Student: The target is a GNAT family acetyltransferase from Pseudomonadota.

Target sequence: MLTSAPVLETERLVLRGHRVEDFDAIAEQWANPDVVKYIGGTPSSRETSWSRLLRYPGHWQMLGFGYWAVCLHDGTFVGEVGIADYQRDITPSLEGLAEMGWVISPAFHGKGYALEAAQKVLEWADTHLDRQLCCIIDPEHIASIRLAEKCGFVAETDTEYYGSPTRIFKRSGPRF

Starting binder: GLVSEEERERYRRQIESGAKGMEKNNPSPEALDEQNAWYNEIKELLDKSDFDEKGKARVEELLKKARELARKLLPFLFPQ

A model of the two together, with the target as the first chain:
Amino acid sequence: MLTSAPVLETERLVLRGHRVEDFDAIAEQWANPDVVKYIGGTPSSRETSWSRLLRYPGHWQMLGFGYWAVCLHDGTFVGEVGIADYQRDITPSLEGLAEMGWVISPAFHGKGYALEAAQKVLEWADTHLDRQLCCIIDPEHIASIRLAEKCGFVAETDTEYYGSPTRIFKRSGPRF
Amino acid sequence: GLVSEEERERYRRQIESGAKGMEKNNPSPEALDEQNAWYNEIKELLDKSDFDEKGKARVEELLKKARELARKLLPFLFPQ
Repeated sequence: MLTSAPVLETERLVLRGHRVEDFDAIAEQWANPDVVKYIGGTPSSRETSWSRLLRYPGHWQMLGFGYWAVCLHDGTFVGEVGIADYQRDITPSLEGLAEMGWVISPAFHGKGYALEAAQKVLEWADTHLDRQLCCIIDPEHIASIRLAEKCGFVAETDTEYYGSPTRIFKRSGPRF
Repeated sequence: GLVSEEERERYRRQIESGAKGMEKNNPSPEALDEQNAWYNEIKELLDKSDFDEKGKARVEELLKKARELARKLLPFLFPQ
């Protein structure tokens, strides 16, 4: 079982484990209203972003999967993509699934980076992850829904999560 | 125009989901009172026979406030 994120590479991107030096970039990303519009709607304080940063290694060490920092080959931080188990209190239950998510900093939108990173993560998951993948997306977040569909996710049901409209997707992939 | 019963029911489900989520997390009395005040106003609007697009805009504003309060009180995970 891995205890840290493996390094993955694409044509334009390097996916790696998070580092403390990512803090300023992550704090800036999560403070941006455009980033959080469909995932809570409330920009994160630096304190919240610090807590978020410190949770990433916990998934890798305890579960053997987690999030990657997404960077250009020159080291520029672009966003984050990964797989988590948040033990969400949601109905229907996601127990036994692993939840994929993605966020690209607004300065890098419209370049296909989210899809490129997500596809590399799915390639890794198809050979290393023993759980079926899901994702949850606000039904009004059309761009994320299109990305999920391009990645083979299929809408299963609409529900509510802590009062927010939420669509649950699952991906069969080669093994499910 | 008037808002359909289907849309009214979607709002009611959001209230139920939000109220249950808040209650499960042992909120302070002040947080619970704030959320209940918003939810009670929404319920009154949803029950009016003349509930229209102005009422819908107010409901959505109040639901946003309730969701923001709930997220502040849940220190783990934001959806990704």

All structures and outcomes here are computed predictions, untested by experiment.

In the binder, Gln14 rests on target Pro165 and Glu68 grazes target Thr42. Would Q14N+E68Q bind more weakly than the starting design, or more strongly?

Tutor: More weakly, the prediction says, with no reliable placement. Shorter Asn14 may miss the proline ring, though losing the charge at 68 could also matter.

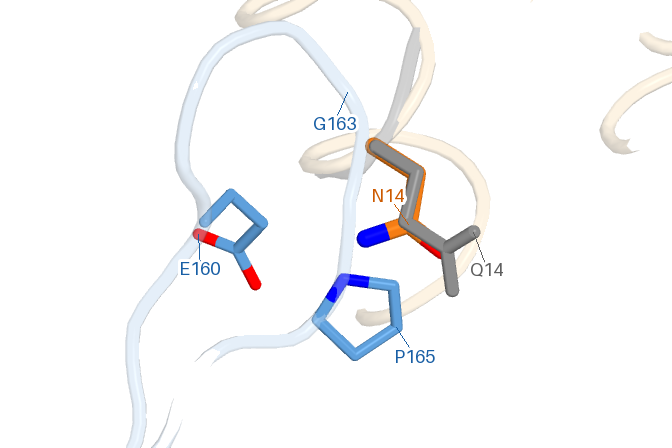
Q14N near target Glu160, Gly163 and Pro165, with the old side chain gray, the new orange and target residues blue. In every panel, a dashed line is a polar contact in that particular model; the text follows the consensus of the predictions, so the two can differ.

Student: Binder Leu77 and Phe78 brush target Arg88, while binder Gln80 lies against target Trp30 and Tyr67. Does L77Y+F78N+Q80N improve recognition?

Tutor: No, predicted recognition is about unchanged. On the target, the new tyrosine meets Gly40 and Tyr161, and the asparagines meet Trp30 and Gly101. The tail seems to trade contacts evenly, so the starting design stays.

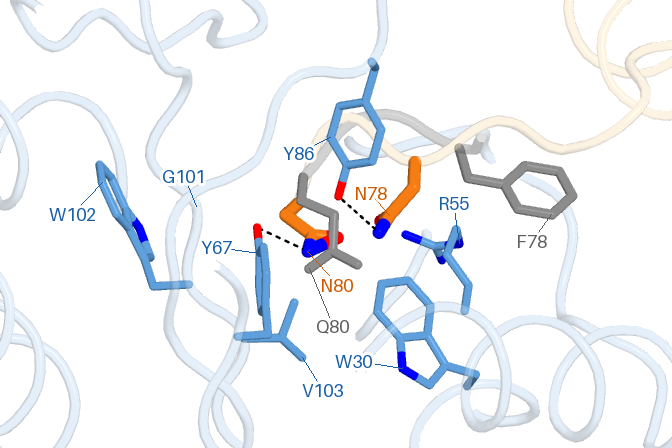
Q80N and F78N near target Trp30, Gly101 and Trp102.

Student: How does binding shift with Q14M+G21K+F76H+F78K? Binder Gly21 skims target Tyr162, Phe76 has no lasting partner, and Gln14 and Phe78 sit as before.

Tutor: Predicted binding falls sharply, and the placement becomes uncertain. Lysine at 78 might be repelled by target Arg52 and Arg88, but no edit is isolated.

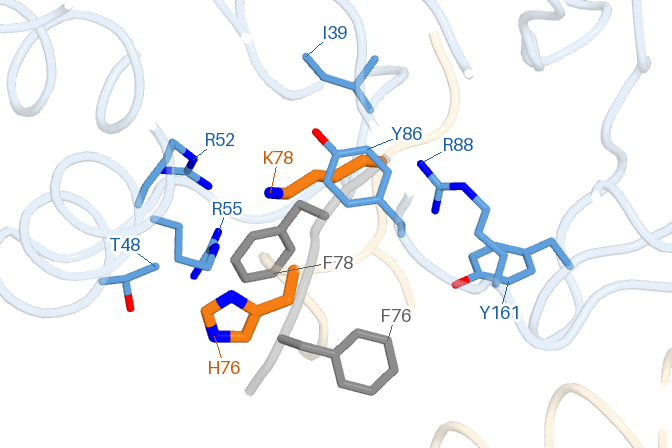
F78K and F76H near target Ile39, Arg52 and Arg88.

Student: Neither Pro75 nor Phe76 of the binder holds the target steadily. Is P75K+F76Y weaker or stronger?

Tutor: Weaker, most likely, and no dependable complex emerges. The contacts don't explain it, although losing proline could loosen the tail.

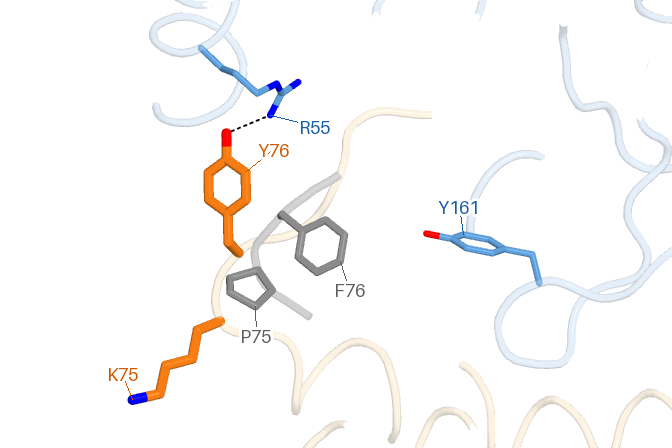
F76Y and P75K near target Arg55 and Tyr161.

Student: Binder Arg71 hydrogen-bonds to the backbone of target Gly40, and binder Pro79 grazes target Ile39 and Arg88. Does R71H+P79F improve recognition?

Tutor: Yes, predicted recognition improves, making this the best design so far. His71 still leans on Gly40 without the hydrogen bond, while Phe79 meets target Arg52 and Arg55. Aromatic rings pair well with arginine, which may contribute.

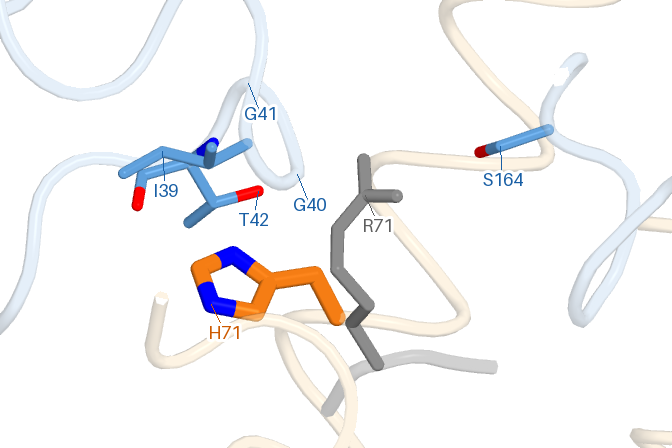
R71H near target Ile39, Gly40 and Thr42.

Student: Binder Leu74 rests on target Tyr162, which Gly21 only skims. Does binding shift with G21S+L74F?

Tutor: It shifts upward in the model, so both edits stay. Ser21 and Phe74 both press against Tyr162, plausibly enclosing its ring better. The binder also repositions, and its Gln80 forms a backbone hydrogen bond with target Asp138.

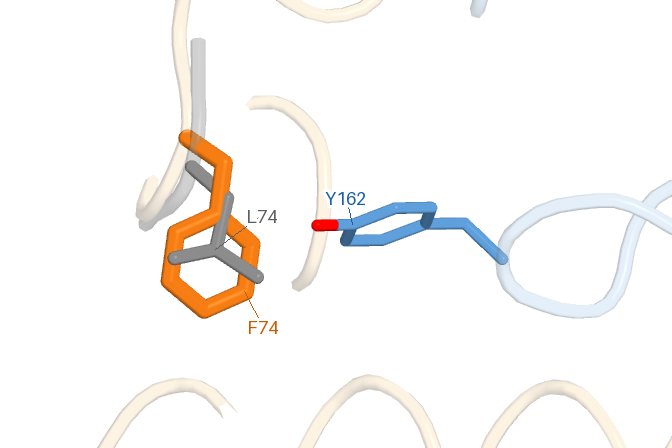
L74F beside target Tyr162.

Student: Binder Lys24 forms a salt bridge with target Asp89, Glu68 brushes target Thr42, and Glu23 and Ala70 lack steady partners. Is E23A+K24R+E68N+A70M weaker or stronger?

Tutor: Stronger, most likely, and all four carry forward. Arg24 keeps the bridge, Asn68 hydrogen-bonds to Thr42, Met70 just reaches target Tyr162, and Ala23 stays unengaged. The new bond may help, but the credit can't be divided.

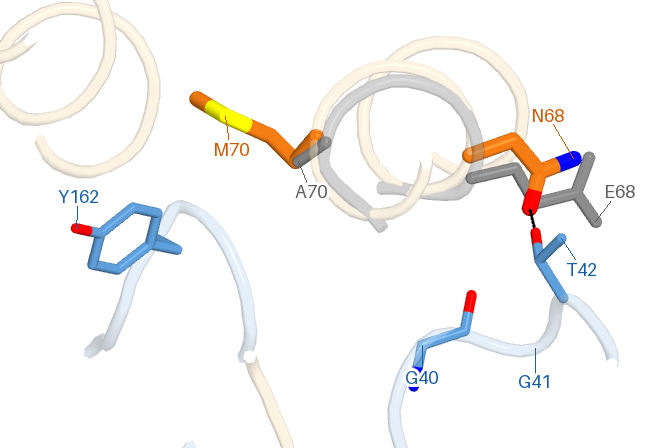
E68N and A70M near target Gly40, Thr42 and Tyr162.

Student: Binder Gln14, Ser21 and Asn68 touch target Pro165, Tyr162 and Thr42, respectively. Does Q14T+S21W+N68S improve recognition?

Tutor: No, predicted recognition worsens greatly, leaving no trustworthy placement. Tryptophan may crowd Tyr162, while the shorter threonine and serine may miss their partners.

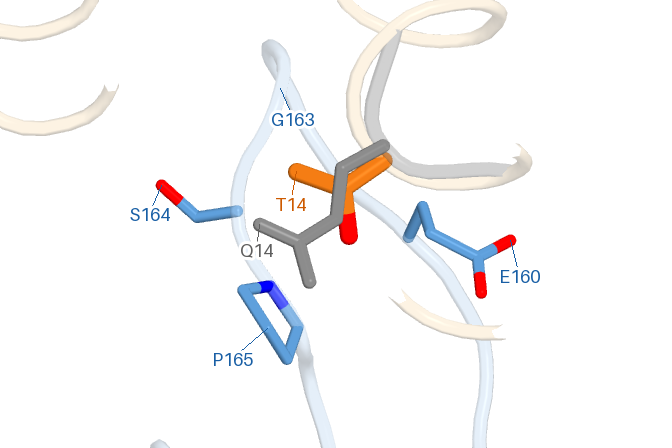
Q14T near target Glu160, Ser164 and Pro165.

Student: Binder Gln14 lies on target Pro165, and Phe74 on target Tyr162. How does binding shift with Q14M+F74L?

Tutor: Far downward, by prediction. Both replacements keep those partners, but the binder's Phe79, which had moved beside target Ile137 and Asp138, loses both. The edits may unsettle the tail indirectly.

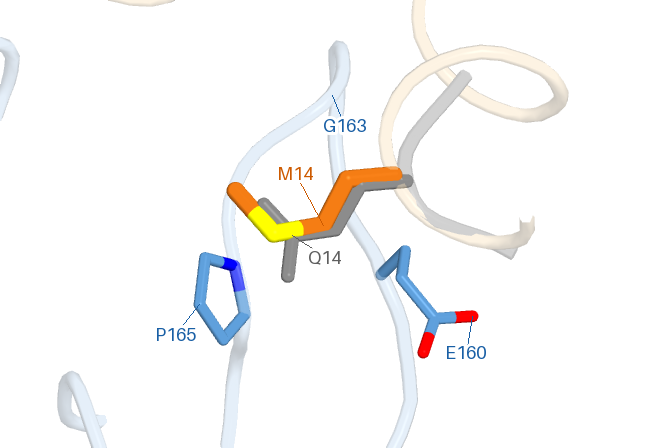
Q14M near target Glu160, Gly163 and Pro165.

Student: Binder Ser17 touches target Glu160 and hydrogen-bonds to the backbone of Tyr162 and Gly163. Binder Phe79 nestles against target Ile136, Ile137, Asp138 and Ser164. Is S17T+F79Y weaker or stronger?

Tutor: Much weaker, most likely, with no credible arrangement. Both sites may be too snug for an added methyl or hydroxyl, though either alone could be responsible.

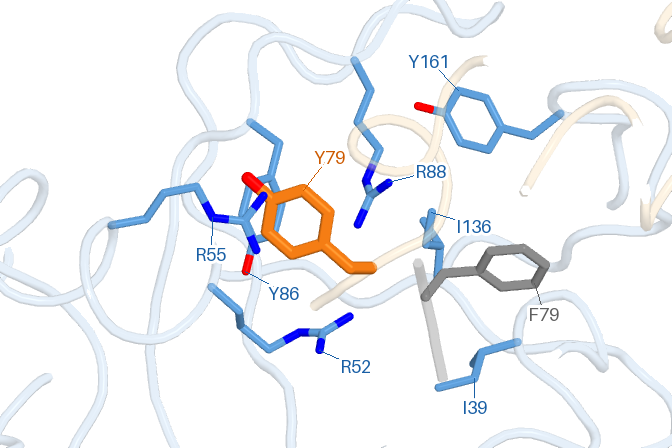
F79Y, laid onto the earlier design's pose, near target Arg52, Ile136 and Tyr161.

Student: Does Q14M+K20E+H71R+F74L improve recognition? Binder Gln14, His71 and Phe74 contact target Pro165, Gly40 and Tyr162, respectively, while Lys20 has no steady partner.

Tutor: No, predicted recognition is far worse. Arg71 adds hydrogen bonds to target Gly40 and Ser164, and Met14 reaches target Glu160, yet binder Phe79 loses target Ile137. Q14M+F74L already fared badly, so that pair may suffice to explain it.

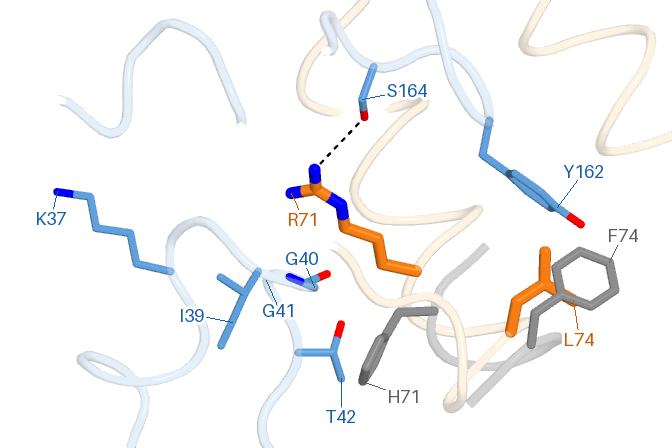
H71R and F74L near target Gly40, Tyr162 and Ser164.

Student: Binder Arg24 pairs with target Asp89, and Arg67 grazes target Gly40 and Ser164. Does binding shift with R24E+R67Q?

Tutor: It shifts downward in the model. Gln67 makes only glancing contacts, while Glu24 puts a negative charge beside Asp89. Repulsion replacing a salt bridge is the likeliest cause.

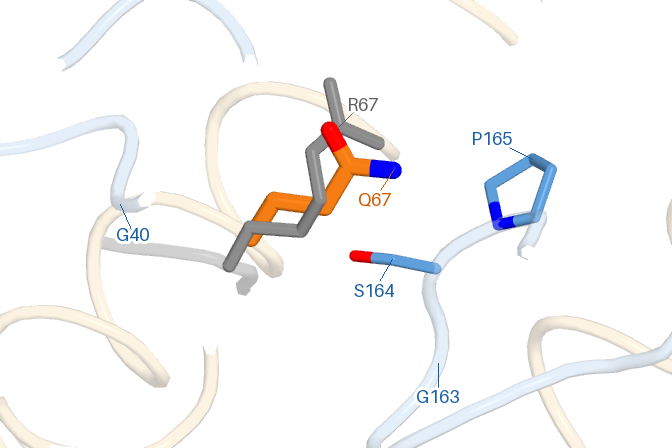
R67Q near target Gly163, Ser164 and Pro165.

Student: Binder Phe78 touches target Tyr86 and Arg88, and binder Gln80 hydrogen-bonds to the backbones of target Trp102, Ile136 and Asp138. With Gln14 and Arg67 placed as before, is Q14L+R67K+F78D+Q80E weaker or stronger?

Tutor: Far weaker, most likely. Lys67 and Asp78 gain salt bridges to target Asp138 and Arg52, and Leu14 broadens its contact. But Glu80 loses those hydrogen bonds, and binder Phe79 leaves Ile136 and Ile137. The bridges apparently cannot compensate for a displaced tail.

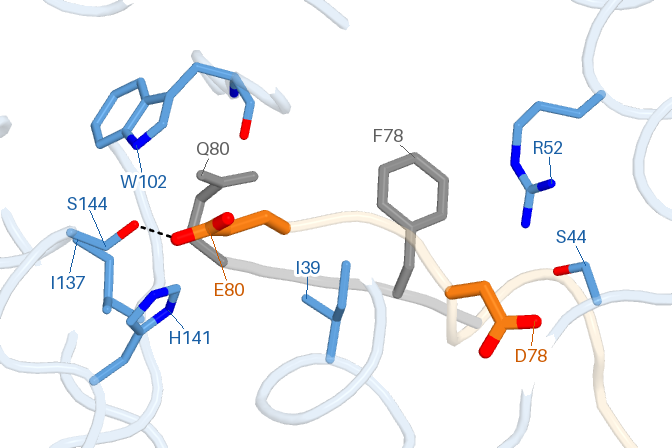
Q80E and F78D near target Ile39, Arg52 and Trp102.

Student: Binder Ser21 and Phe74 both lie against target Tyr162. Does S21G+F74L improve recognition?

Tutor: No, predicted recognition worsens. Leu74 keeps contact, but Gly21 hardly reaches, and binder Phe78 and Phe79 lose partners. This reverses an earlier gain, supporting the value of the serine and phenylalanine as a pair.

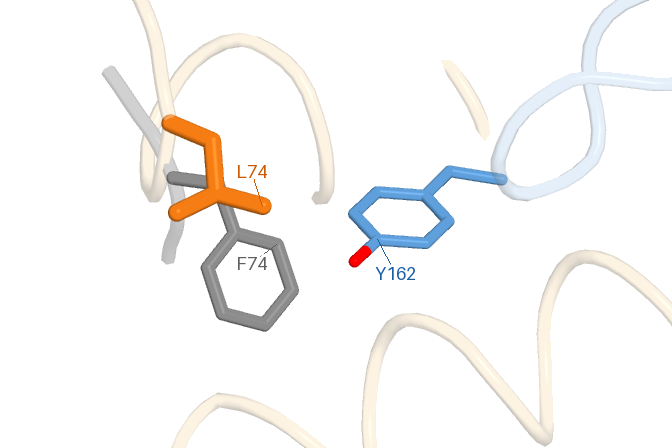
F74L beside target Tyr162.

Student: Binder Ser21 meets target Tyr162, and His71 meets target Gly40. How does binding shift with S21G+H71R?

Tutor: Downward, by prediction. Arg71 hydrogen-bonds to the backbone of target Ile39, but the binder repositions, Gly21 only skims Tyr162, and Phe74 leaves it. A looser hold on that tyrosine may be responsible.

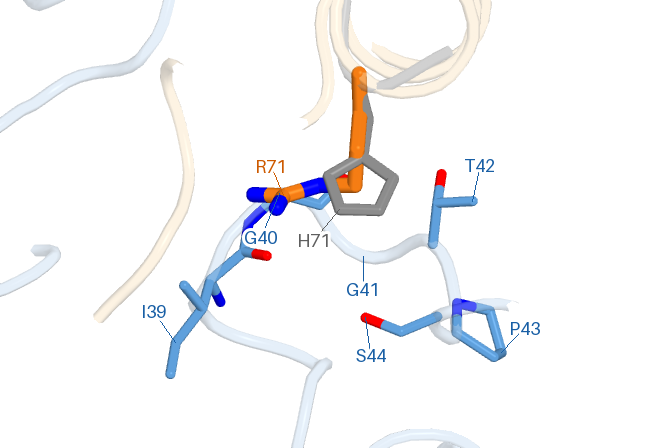
H71R near target Ile39, Gly40 and Thr42.

Student: Binder Ser21 touches target Tyr162, and Arg67 brushes target Gly40 and Ser164. Is S21N+R67K weaker or stronger?

Tutor: Probably neither; they are predicted to be roughly equal, so the best design so far stays. Asn21 keeps the contact and hydrogen-bonds to Tyr162's backbone, while Lys67 remains peripheral. Position 21 seems to accept either small polar residue.

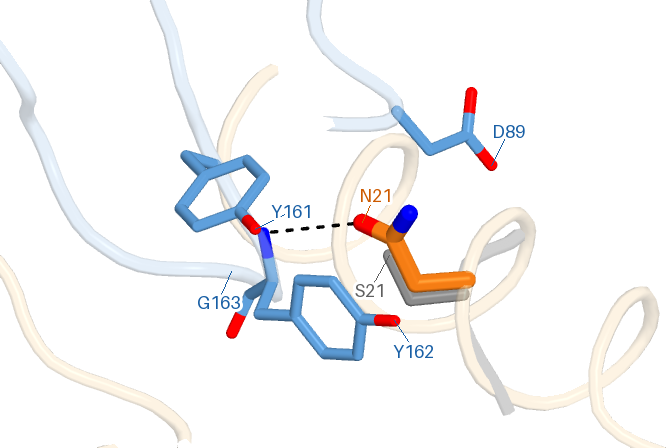
S21N near target Asp89, Tyr161 and Tyr162.

Student: Binder Glu16, Pro27 and Asp47 have no lasting target contacts. Does E16A+P27V+D47N improve recognition?

Tutor: Yes, predicted recognition improves, and the edits are kept. None of the new residues engages the target, so the effect is presumably indirect. Elsewhere, binder Arg24, Asn25 and Phe76 gain contacts with target Asp89, Tyr162 and Thr48, respectively.

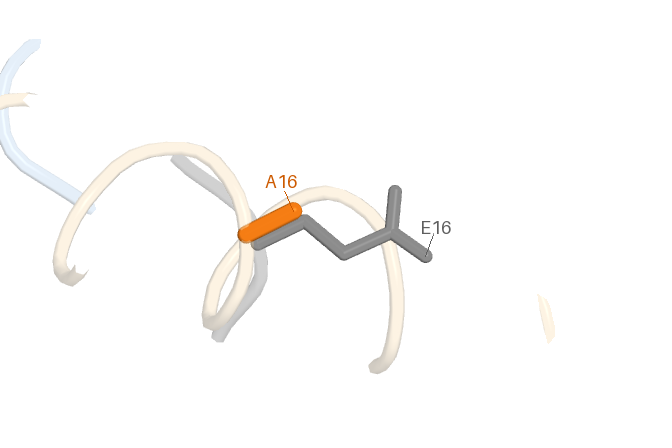
E16A, with no target residue close enough to draw.

Student: Which design is best overall?

Tutor: That last one, which combines R71H+P79F, G21S+L74F, E23A+K24R+E68N+A70M and E16A+P27V+D47N. It is predicted to bind far better than the start, with a confidently modelled interface.

Final binder: GLVSEEERERYRRQIASGAKSMARNNVSPEALDEQNAWYNEIKELLNKSDFDEKGKARVEELLKKARNLMHKLFPFLFFQ

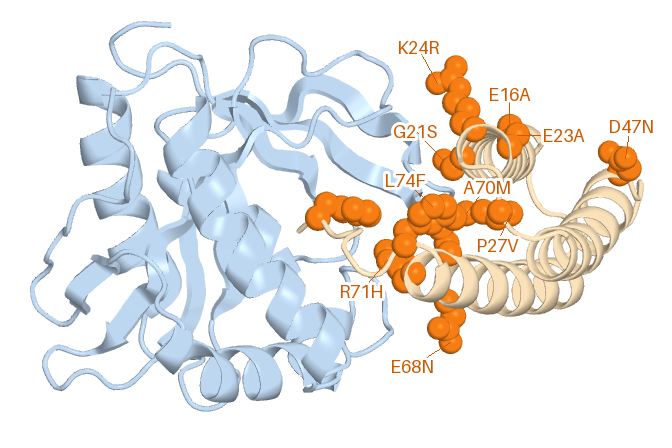
The final complex, with the target pale blue, the binder pale orange and side chains that differ from the start as orange spheres.

Student: What does this target want from a binder?

Tutor: The predictions favor surrounding target Tyr162 with a small polar residue at binder position 21, Asn25 and hydrophobic Met70, Phe74 and Leu77. Along the binder's first helix, they favor Arg13 and Ser17 against target Glu160, Gln14 on target Pro165, and a positive charge at 24 facing target Asp89. Binder Asn68 and His71 suit the target loop from Ile39 to Thr42.

In the tail, they favor aromatic rings: Phe76 against target Arg52 and Arg55, Phe78 against target Trp30 and Ile39, and Phe79 against target Ile136 and Ile137. Binder Gln80 adds hydrogen bonds to the neighboring target backbone.

The predictions disfavor designs that replace Gln14, put an acid at 24, use glycine or tryptophan at 21, charge position 78, or add bulk to Ser17 and Phe79. These edits always came with others, so each individual preference remains an inference.